# Editing a nanobody against a PD-(D/E)XK nuclease family transposase

The surface in question is a largely helical patch on a PD-(D/E)XK nuclease family transposase, where hydrophobic side chains lie alongside charged residues and exposed backbone. A nanobody covers it with its three binding loops, CDR1 to CDR3. None of these binders has been made or tested; structures and outcomes alike are computed.

Target sequence: MKTISLNGKDFSLKYTLRAFFVFETISGYPFQFGKMLDEFLLFYSFLLASNQELFKMEFEEFIELCENDLTLFEQFKEFILDEIKLRSQSAGNDVKKKKVTTRKRKP

Starting nanobody: QVQLQESGGGLVQAGGSLRLSCAASGRTDSILFMGWFRQAPGKEREFVTAIFRPGGFANYADSVKGRFTISRDNAKNTAYLQMNSLKPEDTAVYYCAGLDDFGPPREEYFDYWGQGTQVTVSS

In silico complex, binder last:
Amino acid sequence: MKTISLNGKDFSLKYTLRAFFVFETISGYPFQFGKMLDEFLLFYSFLLASNQELFKMEFEEFIELCENDLTLFEQFKEFILDEIKLRSQSAGNDVKKKKVTTRKRKP
Amino acid sequence: QVQLQESGGGLVQAGGSLRLSCAASGRTDSILFMGWFRQAPGKEREFVTAIFRPGGFANYADSVKGRFTISRDNAKNTAYLQMNSLKPEDTAVYYCAGLDDFGPPREEYFDYWGQGTQVTVSS
Repeated sequence: MKTISLNGKDFSLKYTLRAFFVFETISGYPFQFGKMLDEFLLFYSFLLASNQELFKMEFEEFIELCENDLTLFEQFKEFILDEIKLRSQSAGNDVKKKKVTTRKRKP
Repeated sequence: QVQLQESGGGLVQAGGSLRLSCAASGRTDSILFMGWFRQAPGKEREFVTAIFRPGGFANYADSVKGRFTISRDNAKNTAYLQMNSLKPEDTAVYYCAGLDDFGPPREEYFDYWGQGTQVTVSS
């Protein structure tokens, strides 16, 4: 979880499947890195998903804020990269744990 | 509560154009998506298009891409569907629909429905 300030108001960023679902319902396709508009739309989707009714900014206004303060998108990119790194470490730990445990799940 | 009122249907020759309108009234601030489904005779109702009102992003069924364009005027709580290069297979009852939440483009997820308007495309 991370806090980011837009127009002097604090909003949450939470790494959730719902944020990617929100992106997909708006765009009509699943997110993939590589297109800058999609990466800004992902940022917007995270704000919608993480703040519910507290974040109600229209997309054009949001983009204008990002253009006027380049640190906003950099903060989002850093948040995403940090979360991906943590989840990659957690997945590696899960694989190592499975190697040392029996195949059957305990109740 | 939300009411959707459709207009603009009719009869047109193949290759022609029509423009549908859908005006929302009532508690419209909750509506995130507005769009259209259509039902041809003997077929299930199918998704045509929807627009995300806060961002103006639109999605289209493959069968209408490049021919149909959805737009919205949030000040009037209205969505518009411009239908160009119409084909006989576009003949259907067109239903305006609205959705209060994020959801897939499937009819069971849409909260509000118009009464439908007939579009008939003749050869």

Numbering runs sequentially along each chain, without an antibody scheme. Binder residues F33, F52, F57 and F102 gather around target I26. Binder P54 and N59 hydrogen-bond to the target's backbone, and D101 forms a salt bridge with target R18. Each round edits the current lead, initially this nanobody.

## Round 1: N to D at position 59, F to M at position 102

Judge this variant: does predicted binding drop?

Result: Yes, steeply. In CDR2, N59 bonds to the backbone of target I26 and G28; in CDR3, F102 lies against target F21, V22, T25, I26 and L48. The variant, lacking both amide and ring, cannot be placed reliably. Either loss could be responsible.

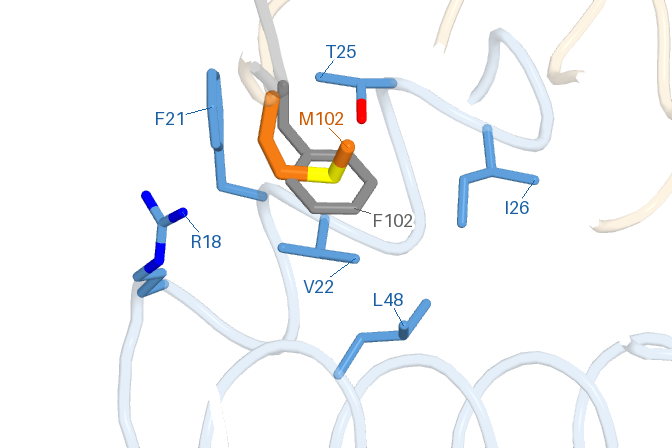
F (gray) to M (orange) at position 102, overlaid on the earlier pose near target V22, T25 and I26 (blue). In every panel, a dashed line is a polar contact in that particular model; the text follows the consensus of the predictions, so the two can differ.

## Round 2: G to N at position 55

How does this variant fare against the current lead?

Result: Far worse, by prediction. G55 in CDR2 only grazes target F59, yet asparagine leaves no dependable pose. The loop may need glycine's small size or backbone freedom.

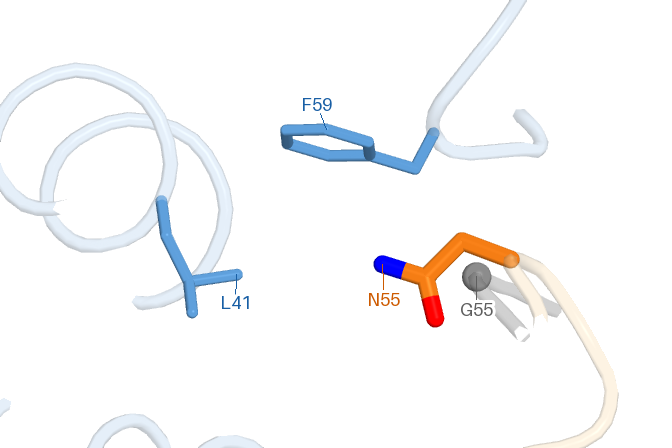
G to N at position 55, overlaid on the earlier pose near target L41 and F59.

## Round 3: P to S at position 104

Does serine give better predicted affinity?

Result: No, much poorer. P104 in CDR3 brushes target F21 and T25; with serine, the binder's placement becomes uncertain. Proline's rigidity may matter more than its contacts.

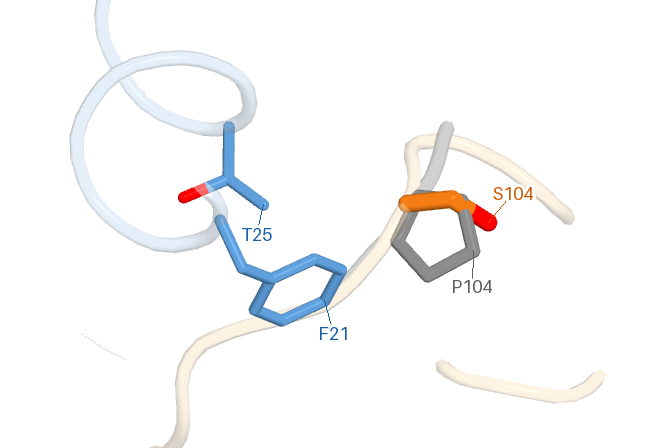
P to S at position 104, overlaid on the earlier pose near target F21 and T25.

## Round 4: F to W at position 57, D to Y at position 101

Where should this pair rank in predicted binding?

Result: Far below the current lead, with no convincing pose. The edits enlarge the CDR2 ring resting on target I26, L41 and F59 and remove the CDR3 charge paired with target R18. This round cannot separate their effects.

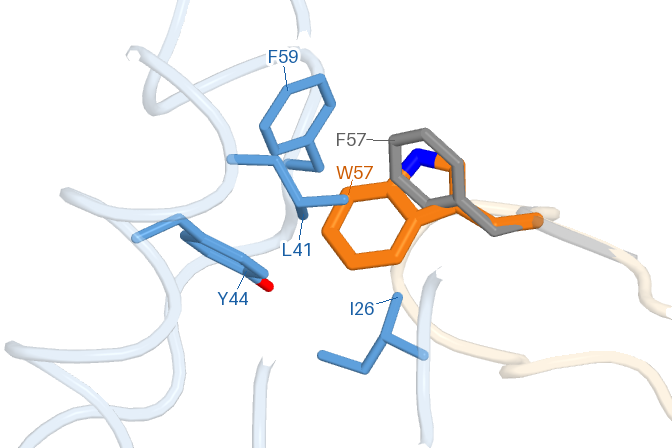
F to W at position 57, overlaid on the earlier pose near target I26, L41 and F59.

## Round 5: F to W at position 102

Consider the larger ring: does modelled binding fall?

Result: Yes, sharply. Phenylalanine nestles against target V22, I26 and their neighbours, whereas tryptophan yields no settled complex. Being aromatic is apparently not enough; shape seems to count.

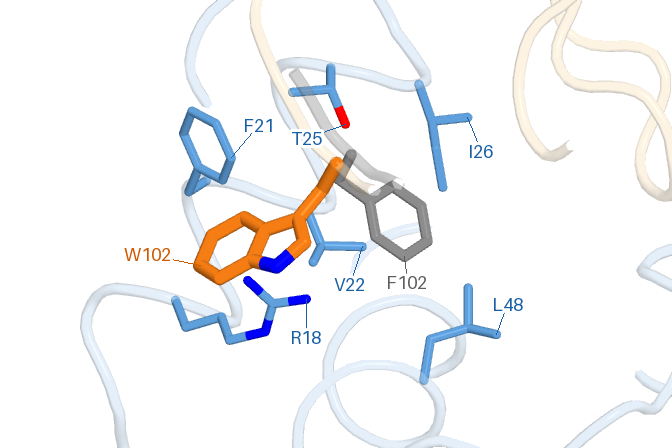
F to W at position 102, overlaid on the earlier pose near target V22, I26 and L48.

## Round 6: F to M at position 52

How does methionine compare?

Result: It is predicted to fare far worse. F52 in CDR2 presses on target I26 and Y44, and no reliable pose survives its replacement. A flexible chain probably substitutes poorly for a flat ring.

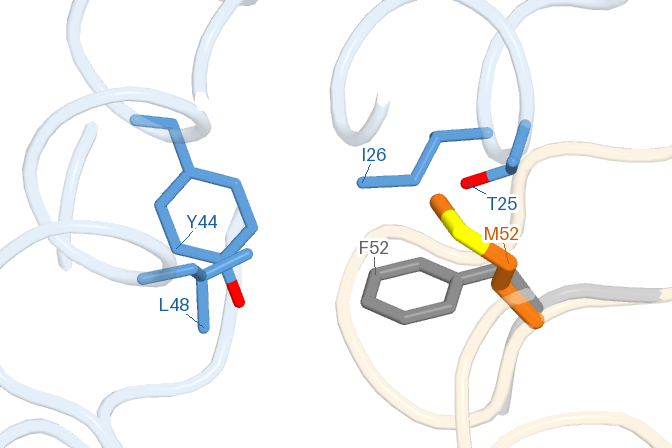
F to M at position 52, overlaid on the earlier pose near target I26 and Y44.

## Round 7: F to R at position 33, F to W at position 52

Do these edits improve computed affinity?

Result: No, it is far poorer, and the pose is uncertain. F33 in CDR1 covers target T25 and I26. Arginine's charge may suit that spot badly, tryptophan may crowd it, or both.

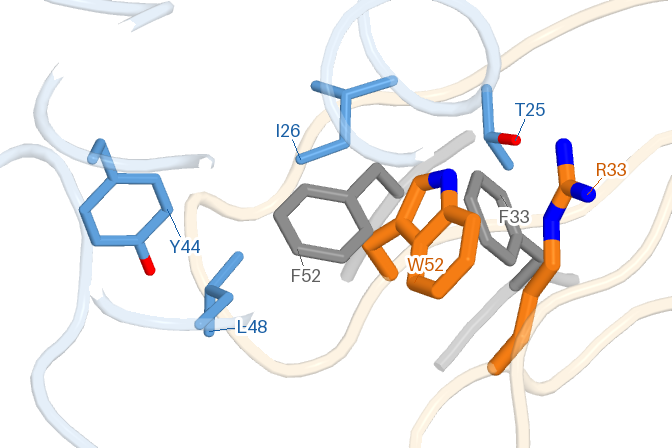
F to R at position 33 and F to W at position 52, with target T25, I26 and Y44.

## Round 8: F to L at position 52

How should leucine rank against the current lead?

Result: Far below it in predicted binding. Leucine is hydrophobic, yet gives no trustworthy fit against target I26 and Y44. Together with methionine, it suggests a need for phenylalanine's shape.

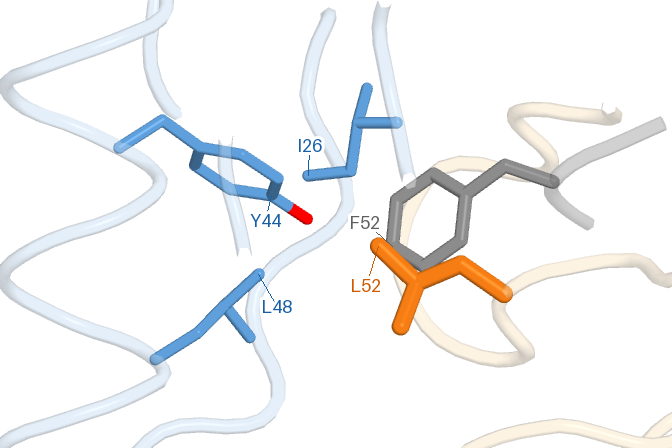
F to L at position 52, with target I26, Y44 and L48.

## Round 9: L to Y at position 32, F to W at position 57

Judge this pair: does predicted binding drop?

Result: No, it climbs, and both edits enter the current lead. In CDR1, L32 has no lasting contact, while Y32 lightly touches target L48 and Q52. W57 keeps phenylalanine's partners, target I26, L41 and F59, perhaps covering them more fully. Binder P104 replaces F102 against target F21.

Neither edit earns sole credit, but tolerance of W57 here points to the loss of D101 as round 4's likelier problem.

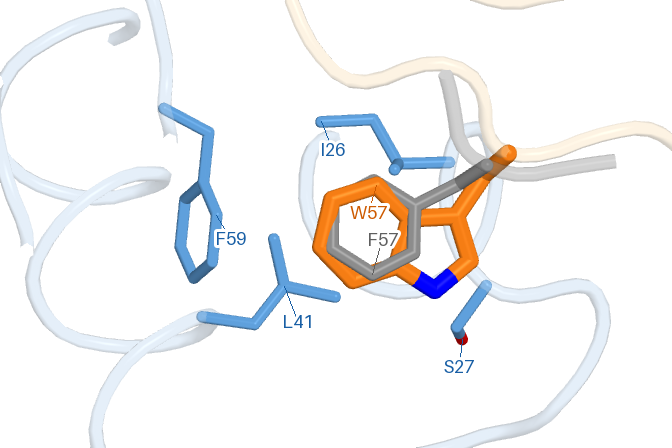
F to W at position 57, with target I26, L41 and F59.

## Round 10: Y to L at position 32, F to L at position 52

How does the binder fare with these two leucines?

Result: Far worse, by prediction, with no clear pose. It gives up Y32 near target L48 and the ring on target I26 and Y44. Round 8 suggests the second loss could suffice.

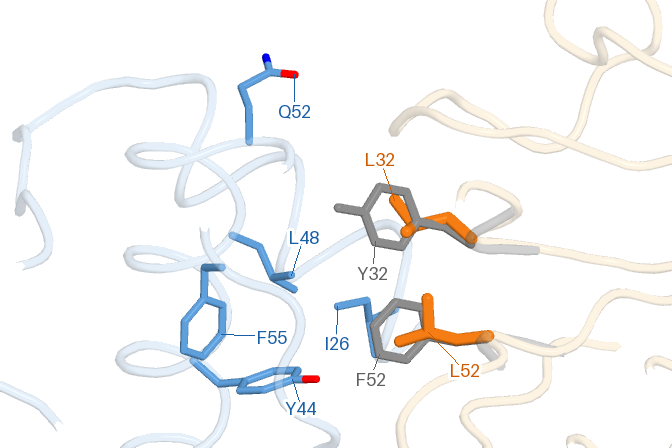
Y to L at position 32 and F to L at position 52, overlaid on the earlier pose near target I26, Y44 and L48.

## Round 11: S to Y at position 30, F to L at position 102

Does this combination raise expected affinity?

Result: No, it is much poorer. Unlike S30, Y30 in CDR1 reaches target E53 and K56, hydrogen-bonding to the latter. But L102 keeps only target V22 and L48, losing I26; binder N59 loses its bond to target I26, and P104 its packing on target F21. Peripheral gains apparently cannot offset central losses.

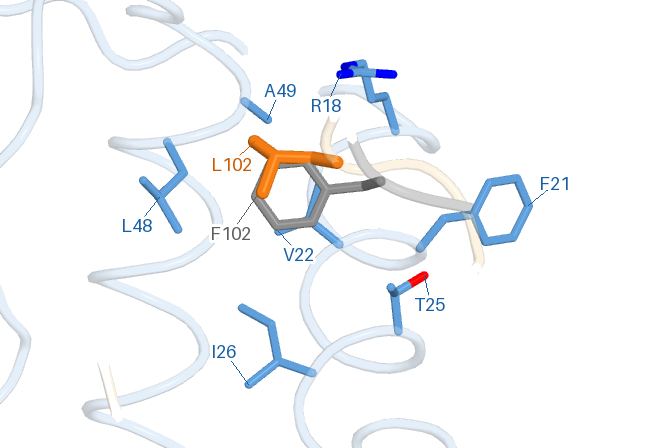
F to L at position 102, with target V22, I26 and L48.

## Round 12: S to L at position 30, G to I at position 103

Where does this variant rank in modelled binding?

Result: Far below the current lead. L30 gains contact with target E53, and binder D29 pairs with target K56. G103 in CDR3 skims target F21 and T25, I103 only T25. Binder N59 and F102 both lose their hold on target I26, plausibly the greater cost.

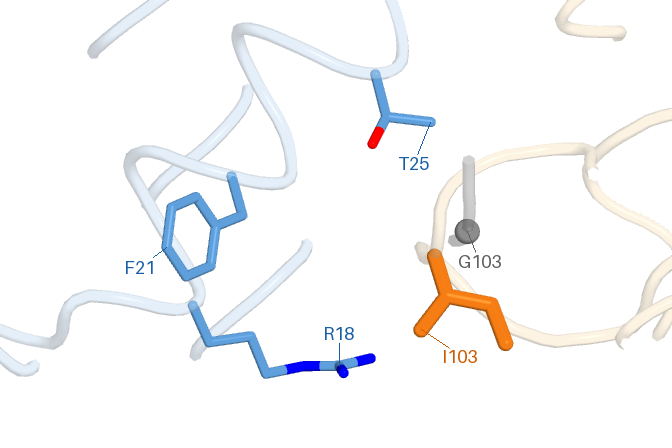
G to I at position 103, with target R18, F21 and T25.

## Round 13: G to K at position 103

Take lysine here: does predicted binding weaken?

Result: Yes, greatly, and no dependable pose emerges. As with isoleucine, a large side chain beside target F21 and T25 may disturb how CDR3 sits.

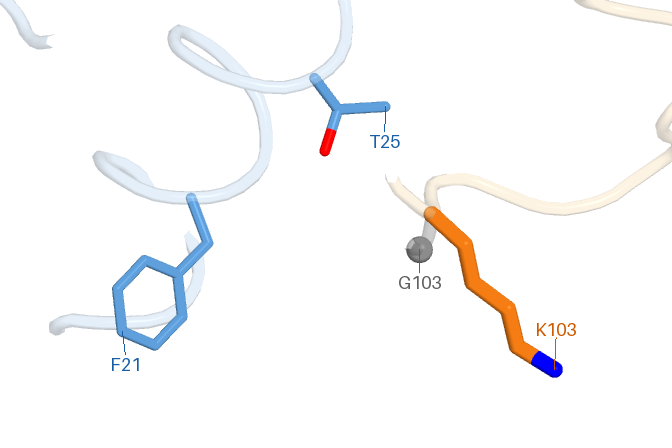
G to K at position 103, with target F21 and T25.

## Round 14: Y to F at position 32

How does the binder fare without this hydroxyl?

Result: Far worse in the prediction, which no longer places it reliably. Tyrosine's faint contacts with target L48 and Q52 do not explain so large an effect.

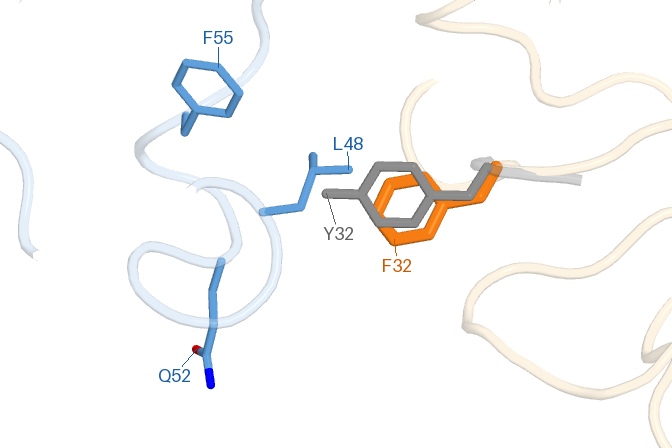
Y to F at position 32, with target L48, Q52 and F55.

## Round 15: P to L at position 54

Does leucine bring better computed affinity?

Result: No, about equal, so proline stays. L54 in CDR2 keeps the backbone-to-backbone hydrogen bond with target F59 and adds packing on target K56 and E58, while binder F102 gains target T25. The backbone bond may matter more than the side chain.

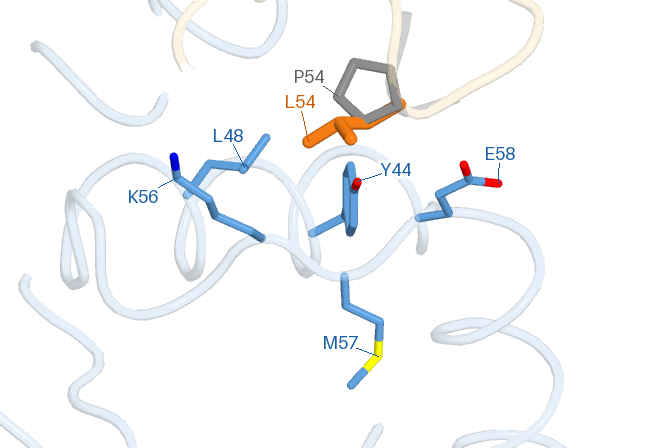
P to L at position 54, the old binder overlaid on the new pose, with target K56 and E58.

## Round 16: I to L at position 31

How should this variant rank in predicted binding?

Result: Above the current lead, which it replaces. Neither residue at this CDR1 position touches the target consistently, so contacts do not explain the gain. Different branching might help the loop settle.

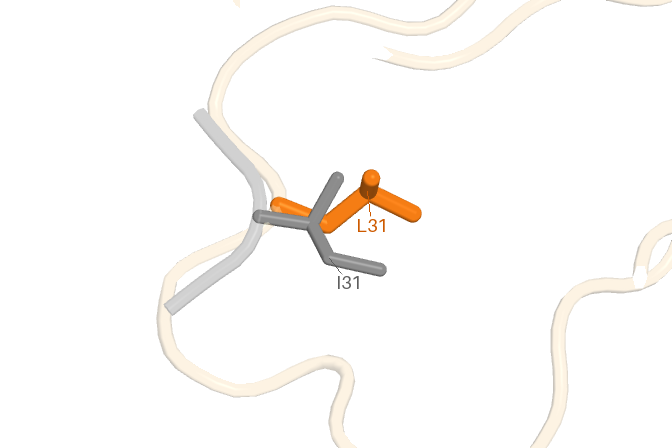
I to L at position 31, with no target residue near enough to draw.

## Round 17: D to N at position 101

Judge the amide: does expected binding drop?

Result: Yes, heavily, and the pose becomes uncertain. Asparagine resembles aspartate in size but cannot form the salt bridge with target R18, which suggests that the charge matters.

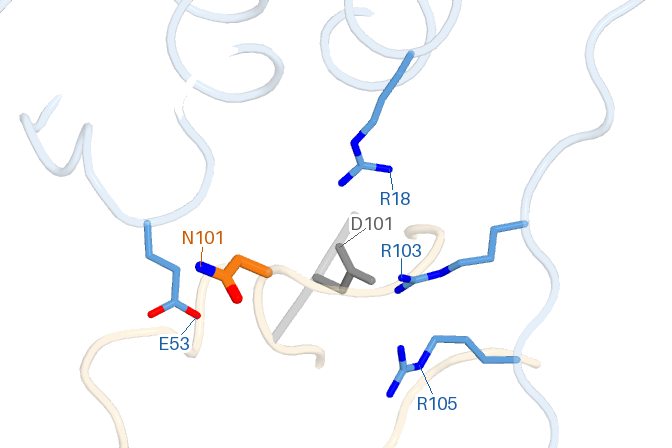
D to N at position 101, overlaid on the earlier pose near target R18.

## Round 18: P to F at position 105

How does phenylalanine fare here?

Result: Better, by prediction, and it joins the current lead. P105 in CDR3 makes no regular contact, whereas F105 rests on target T25. Binder F102 also gains packing on that threonine, and G103's backbone hydrogen-bonds to it. The ring seems to help seat CDR3 on the helix.

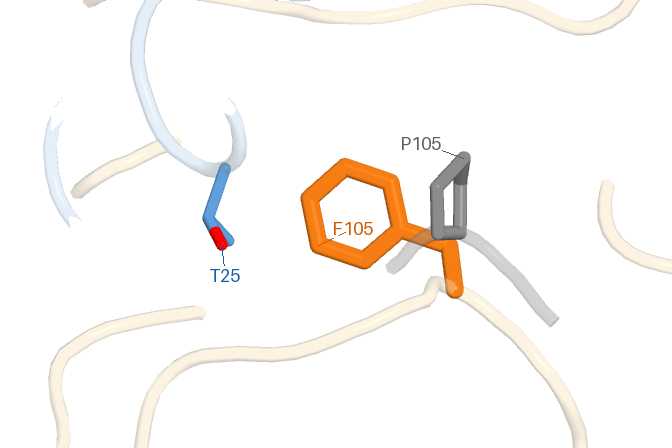
P to F at position 105, with target T25.

## Round 19: N to S at position 59

Does serine improve predicted affinity?

Result: No, it is far poorer, with no reliable pose. N59 bonds to the backbone of target I26. Serine may be too short to reach, while round 1's aspartate lacks the amide's hydrogen-bond donor.

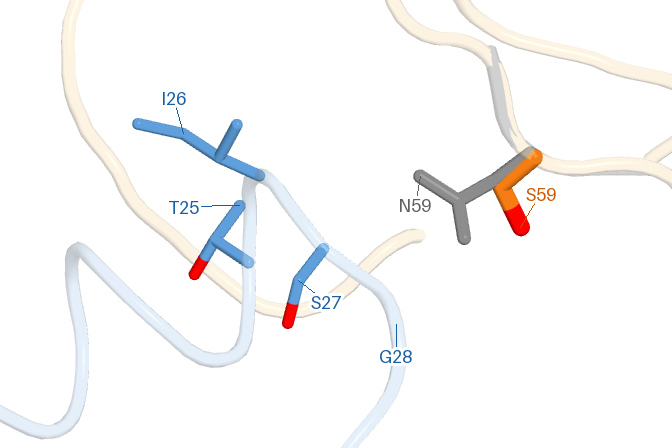
N to S at position 59, overlaid on the earlier pose near target I26 and G28.

## What this target wants from a binder

The best design overall: QVQLQESGGGLVQAGGSLRLSCAASGRTDSLYFMGWFRQAPGKEREFVTAIFRPGGWANYADSVKGRFTISRDNAKNTAYLQMNSLKPEDTAVYYCAGLDDFGPFREEYFDYWGQGTQVTVSS

It carries I to L at position 31, L to Y at position 32, F to W at position 57 and P to F at position 105, and is predicted to bind far better than the start. In its confidently modelled interface, Y32 rests against target L48, and framework N74 hydrogen-bonds to target E58.

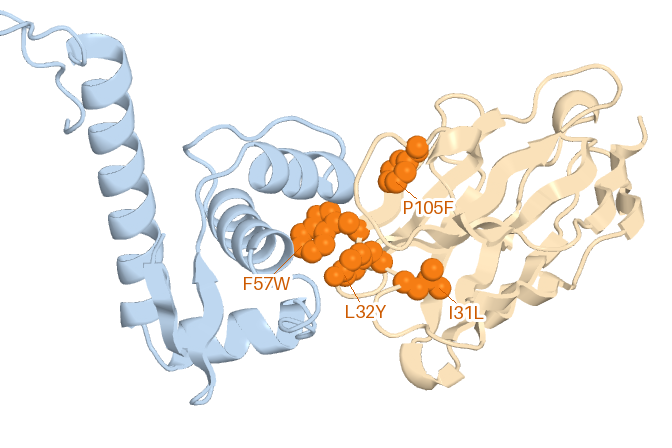
The final complex, with the target pale blue, the binder pale orange and the changed side chains as orange spheres.

The predictions favor an aromatic cluster around target I26: phenylalanine at binder positions 33, 52 and 102, and tryptophan at 57, whose gain is seen only together with tyrosine at 32. They also favor phenylalanine at 105 against target T25 and, for unclear reasons, leucine at 31. The polar anchors are a negative charge at 101 for target R18, asparagine at 59 for the backbone of target I26, and a backbone bond from 54 to target F59.

They disfavor replacing F52 or F102, even with other hydrophobic residues, removing Y32's hydroxyl, or altering G55, G103 and P104, which probably shape the binder's loops. New contacts at the rim appear not to be worth a looser hold on target I26.